Researcher: The target is an HTH crp-type domain-containing protein from an unclassified Synechococcus.

Target sequence: MSIQVIDGFIRLSAHHGDQIPETTLALMSPMEGGGFLHPKTCNLQLEALSETTLTIQYGQELISQQDDFLTEWLMALHVVRHPVKAEERLFNLLKLLVYRLGRRTREGCTLSFLLSHSRLAEIIGTTRSTVSRSMGKLRENGFISIEESKGLLTIKD

Starting nanobody: EVQLLESGGGLVQPGGSLRLSCAASGRPLSDLDNAWFRQAPGKERELVSEITKRGWTYYADSVKGRFTISRDNSKNTLYLQMNSLKPEDTAVYYCNAFDIYAPIPTSYWGQGTLVTVSS

The two are predicted to dock like this:
Amino acid sequence: MSIQVIDGFIRLSAHHGDQIPETTLALMSPMEGGGFLHPKTCNLQLEALSETTLTIQYGQELISQQDDFLTEWLMALHVVRHPVKAEERLFNLLKLLVYRLGRRTREGCTLSFLLSHSRLAEIIGTTRSTVSRSMGKLRENGFISIEESKGLLTIKD
Amino acid sequence: EVQLLESGGGLVQPGGSLRLSCAASGRPLSDLDNAWFRQAPGKERELVSEITKRGWTYYADSVKGRFTISRDNSKNTLYLQMNSLKPEDTAVYYCNAFDIYAPIPTSYWGQGTLVTVSS
């Protein structure tokens, strides 16, 4: 299976029956995508995070390409989840998102979409209220800025 | 620590071309996000172009189609090829490298090189 985003942003997630909450595996943009093996232990879902245009290709030959974006995402998310403190996990996740999916701006690096606090909590393994408090601390301390009306998050340099 | 040194600025006629260079030392530019900024007299510094660590490029609308950013990893040097120059391109051009994964995200700046476009 191969996914190429032409424009916009996509979340790839996994289901394992109705009893297990969906789990984010990767996020994709025109800069991120490619071939991967469908995991045998789950069903996959795609969610558009913005207005999105994409192509999807099926076939075993697509996997022989040296594009392992899903493995890189899984490893990166695993690393993001290691710190004991939720605020540290959150900031590391925001850095990862901006690094892979964002762009350089005058003030730092900017992500062109916002994930909900509930989604961020799912990704780093905490509660929505903890994410909300931690986001507030990161803004107060000057590490990030958010333009909610435009859907922009900036990690300041 | 990263040190950046720009060169290649100068005086050029409208419609002319210049190539800016930014030699880096201390760390590979390929480990960082790299950009060119410019600052015209009396104006704020603005992003001109970016090449990400992964090799993706971005251009400000005012320079798109005229400027090309590139990086030579073997020389640890960032370039900006500027074609079809206009008087509005007159500014000090700054090389930037950004390390988002430092404990505190950190920018490194060069001293700048002056580009003047006049007839």

How does the binder sit, numbering each chain sequentially rather than by an antibody scheme?

Modeller: Its CDR3 lies against the target's helical F91, K95, V98 and Y99, and reaches C109, I155 and D157. CDR2 meets target M31, E32, Y99 and R103, while the framework touches target R104 through R106. All structures and outcomes here are computed predictions, not laboratory measurements.

Researcher: What does P to I at position 105, in CDR3, do?

Modeller: It is predicted to be very harmful. Proline rests against target F91 and I155; with isoleucine, no reliable binding arrangement emerges. The ring may both fit that surface and hold the loop's shape.

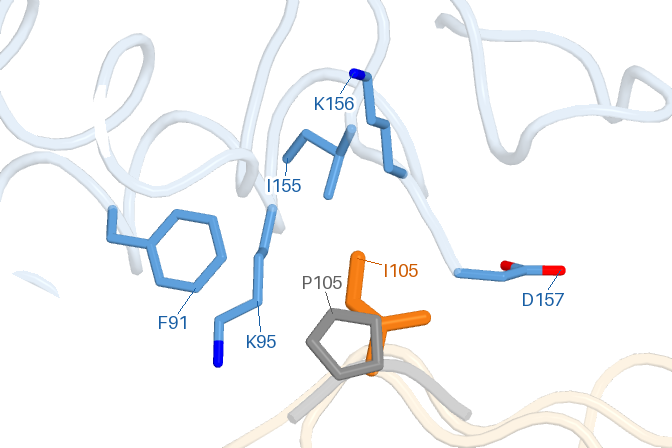
P to I at position 105 near target F91 and I155, with the old side chain gray, the new orange and target residues blue. The close-ups each come from a single predicted structure, whose polar contacts are dashed; the discussion ignores those that don't recur across predictions.

Researcher: And F to W at position 98 with I to P at position 100, both in CDR3?

Modeller: This candidate badly underperforms in silico. Binder F98 touches target R104, C109 and D157, and binder I100 touches target K95, V98, Y99 and I155. The candidate cannot be placed confidently. Extra bulk or a constrained backbone could be responsible.

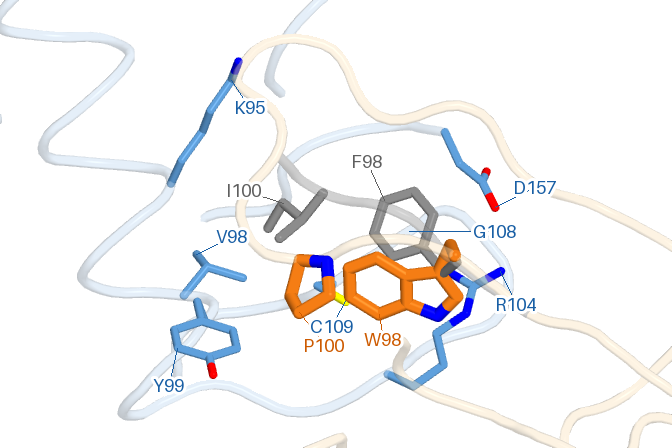
F to W at position 98 and I to P at position 100, overlaid on the earlier pose near target Y99 and R104.

Researcher: What about I to L at position 100 alone?

Modeller: The predicted effect is negative, and the pose becomes uncertain. Leucine is similarly hydrophobic but branches farther from the backbone, so shape probably matters beside the target helix.

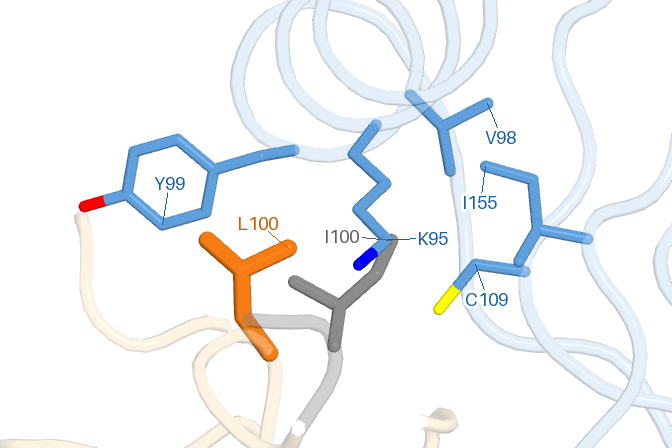
I to L at position 100, overlaid on the earlier pose near target V98 and Y99.

Researcher: P to D at position 103, in CDR3?

Modeller: That is predicted to be neutral. Either residue only grazes target K95, so the acid gains no salt bridge. Binder I100 loses contact with target I155 at no evident cost. The start remains the working design.

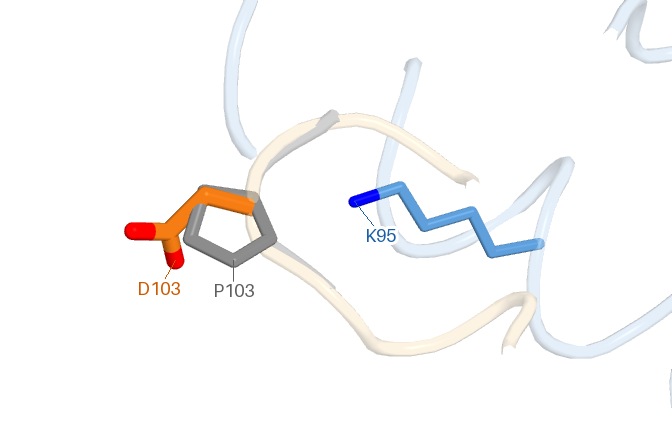
P to D at position 103 beside target K95.

Researcher: Suppose F to W at position 98 comes with P to Y at position 105?

Modeller: The pair is predicted to be strongly deleterious. Both changes enlarge residues already lying against the target, near C109 and I155 respectively, and no dependable pose remains. Crowding is plausible at either site.

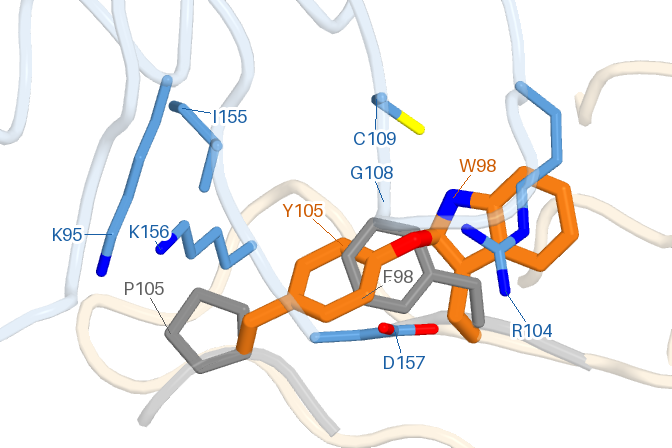
F to W at position 98 and P to Y at position 105, overlaid on the earlier pose near target C109 and I155.

Researcher: F to I at position 98 with S to F at position 107, also in CDR3?

Modeller: The predicted effect is sharply negative, leaving the placement unresolved. Binder S107 hydrogen-bonds to target R104 and D157, which phenylalanine's side chain cannot do, while position 98 loses its flat ring. Either loss could matter.

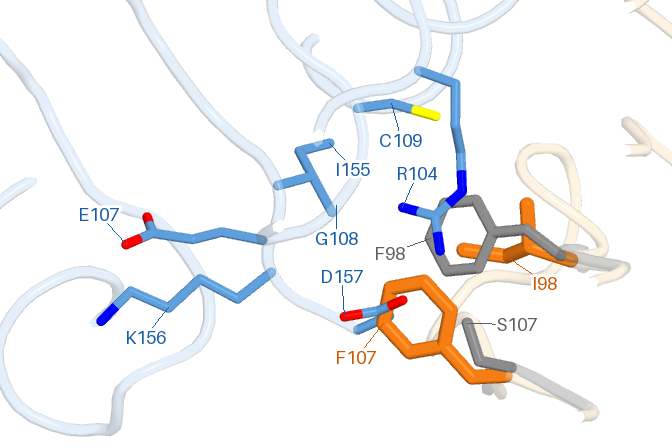
F to I at position 98 and S to F at position 107, overlaid on the earlier pose near target R104 and D157.

Researcher: How does F to Q at position 98 fare alone?

Modeller: It underperforms severely in silico, without a convincing pose. Flexible, polar glutamine probably cannot replace an aromatic face against target R104 and C109.

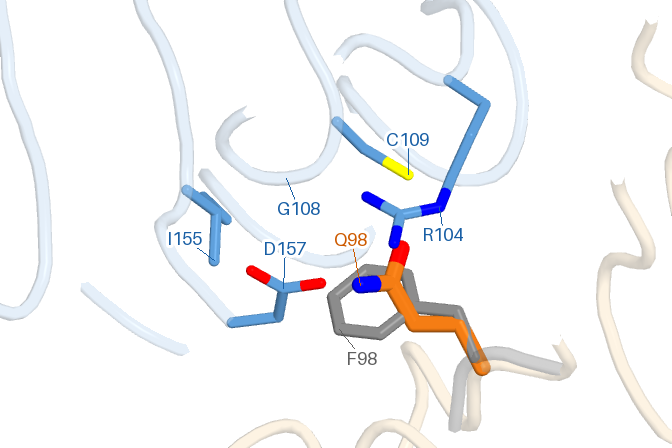
F to Q at position 98, overlaid on the earlier pose near target R104 and C109.

Researcher: D to F at position 33, in CDR1, with Y to G at position 101, in CDR3?

Modeller: Together they are predicted to be beneficial, and both enter the working design. Binder D33 has no consistent contact, whereas F33 nestles against target Y99 and C109. Glycine gives up tyrosine's packing against target K95 and Y99, and binder K53 gains a hydrogen bond to that Y99. The new hydrophobic contact may outweigh the loss, though neither change is isolated.

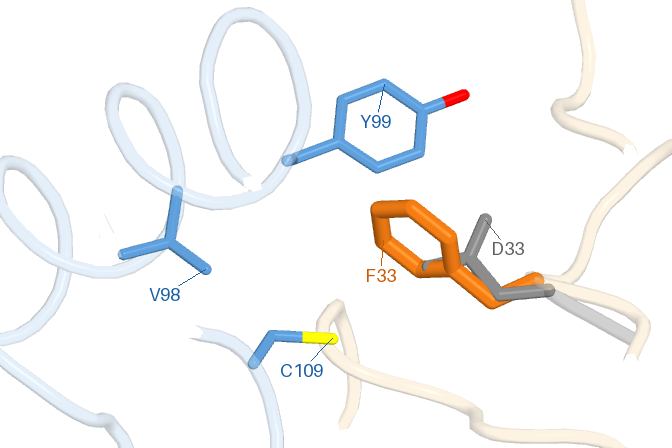
D to F at position 33 near target V98, Y99 and C109.

Researcher: S to Y at position 107?

Modeller: This is predicted to be very harmful, and the binder has no clear placement. Tyrosine keeps a hydroxyl, but probably carries it too far out to replace serine beside target R104 and D157.

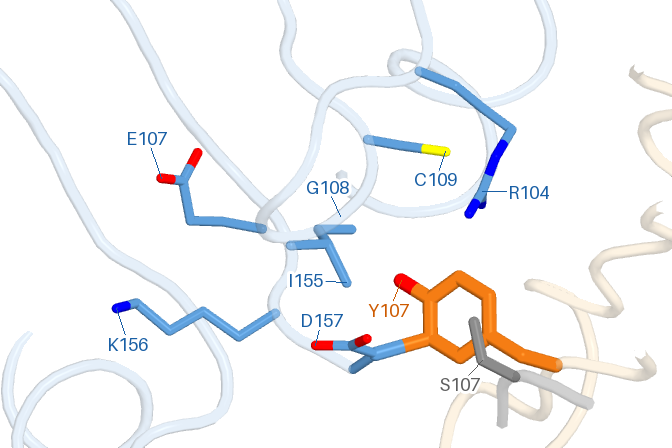
S to Y at position 107 near target R104 and D157.

Researcher: I to V at position 100?

Modeller: Valine outperforms isoleucine in silico and is carried forward. It keeps contact with target Y99 and I155 but loses K95 and V98, while binder S107 stops packing against target D157. Those losses do not explain the gain. Unlike leucine, valine retains branching next to the backbone, which may suit this site.

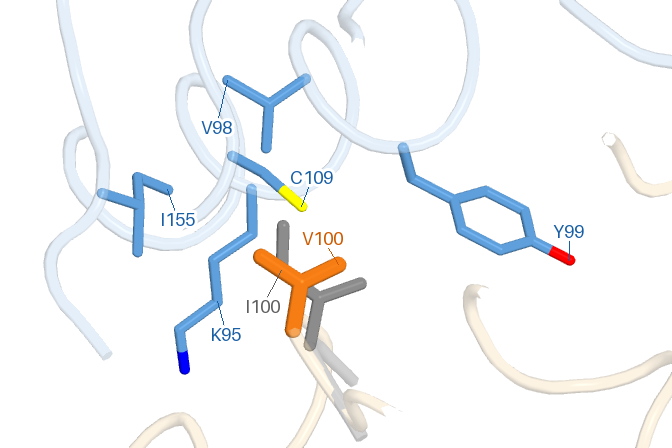
I to V at position 100 near target Y99 and I155.

Researcher: What about P to Y at position 105 by itself?

Modeller: The predicted effect is strongly negative. Proline now touches target F91, K95 and I155, and tyrosine yields no trustworthy pose. As with isoleucine, a larger side chain seems a poor substitute for the compact ring.

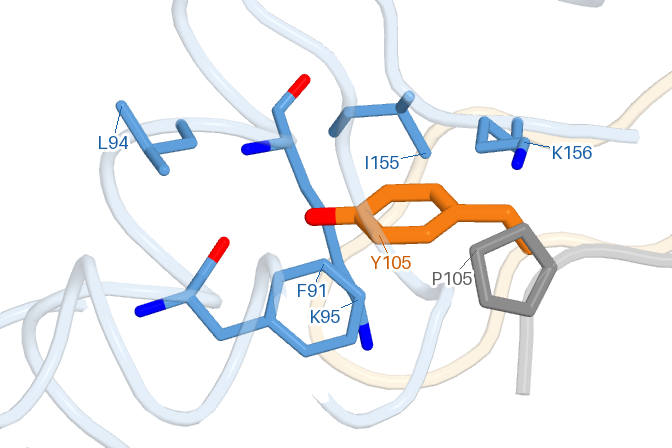
P to Y at position 105, overlaid on the earlier pose near target F91, K95 and I155.

Researcher: P to E at position 103?

Modeller: It is predicted to be harmless, with no real gain, so proline stays. Both residues hydrogen-bond to target K95 through their backbone, which may explain the tolerance. Binder F37 also picks up contact with target R106.

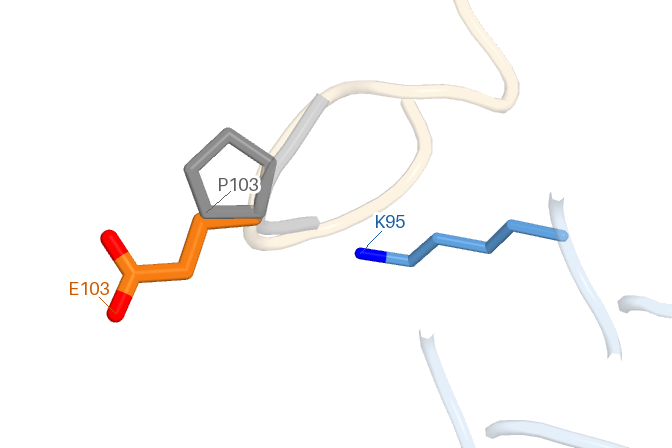
P to E at position 103 beside target K95.

Researcher: F to D at position 98?

Modeller: That is predicted to be highly deleterious, with no settled pose. It removes the ring lying against target R104, G108, C109 and D157, and the new acid may repel D157.

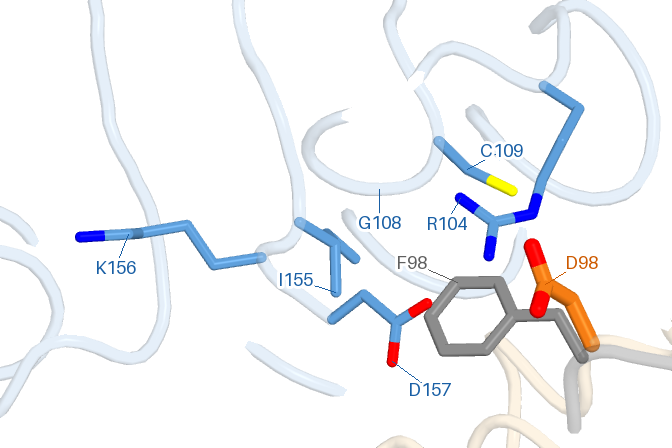
F to D at position 98, overlaid on the earlier pose near target R104 and D157.

Researcher: Y to D at position 58, in CDR2?

Modeller: The change is predicted to be helpful and joins the working design. Tyrosine leans on target R103, which aspartate only brushes. Binder L47 shifts from target R104 to T105, and binder E50 loses its hydrogen bond to the R104 backbone. Meanwhile, binder T52 meets target M31, and binder R54 hydrogen-bonds to the M31 backbone. The benefit may reflect this resettling, or negative charge near R103.

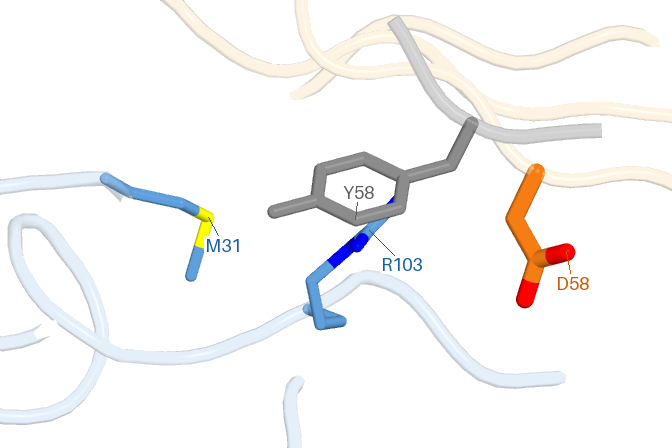
Y to D at position 58 near target M31 and R103.

Researcher: R to Y at position 54, in CDR2, with G to L at position 101?

Modeller: The predicted effect is positive, and both are kept. Tyrosine trades arginine's bond to the target M31 backbone for packing against M31 and E32 and a hydrogen bond to E32. Leucine lies against target K95 and Y99, where glycine scarcely reaches K95. Either could contribute.

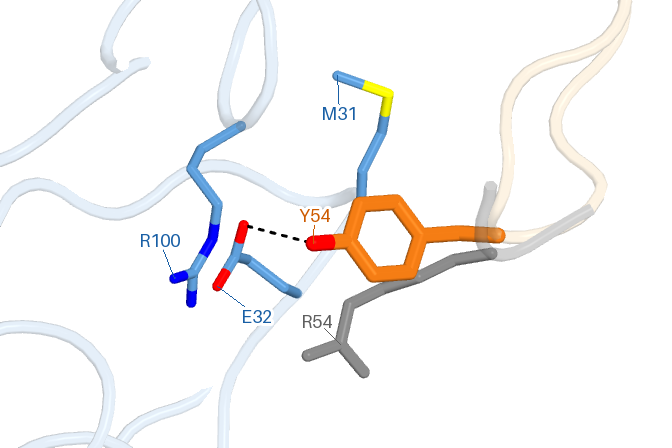
R to Y at position 54 near target M31, E32 and R100.

Researcher: Which design ranks highest overall?

Modeller: The one carrying F33, Y54, D58, V100 and L101. It far outperforms the start in silico, with a confidently predicted interface.

Its sequence: EVQLLESGGGLVQPGGSLRLSCAASGRPLSDLFNAWFRQAPGKERELVSEITKYGWTDYADSVKGRFTISRDNSKNTLYLQMNSLKPEDTAVYYCNAFDVLAPIPTSYWGQGTLVTVSS

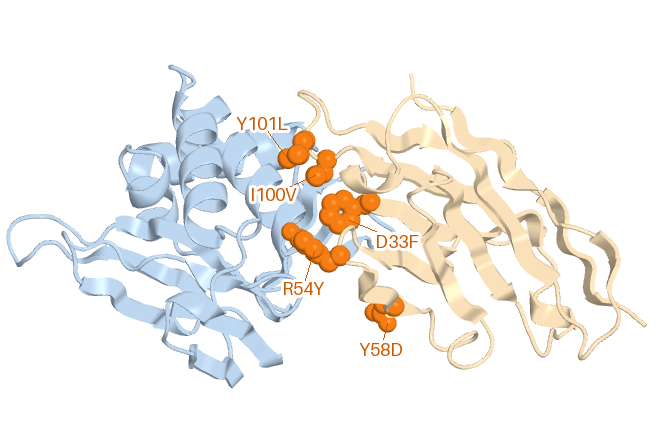
The final complex, with the target pale blue, the binder pale orange and side chains differing from the start as orange spheres.

Researcher: What does this target want from a binder?

Modeller: The predictions favor a closely fitted CDR3: phenylalanine at 98 against target R104 and C109, compact valine at 100 against target Y99 and I155, proline at 105 beside target F91, and small, polar serine at 107 bonding to target D157. They also favor aspartate over tyrosine at binder position 58. Aromatics at 33 and 54 and leucine at 101 have support only from paired changes. Position 103 tolerates acids without benefit. The predictions argue against polar or acidic replacements at 98, leucine at 100, and added bulk at 105 or 107.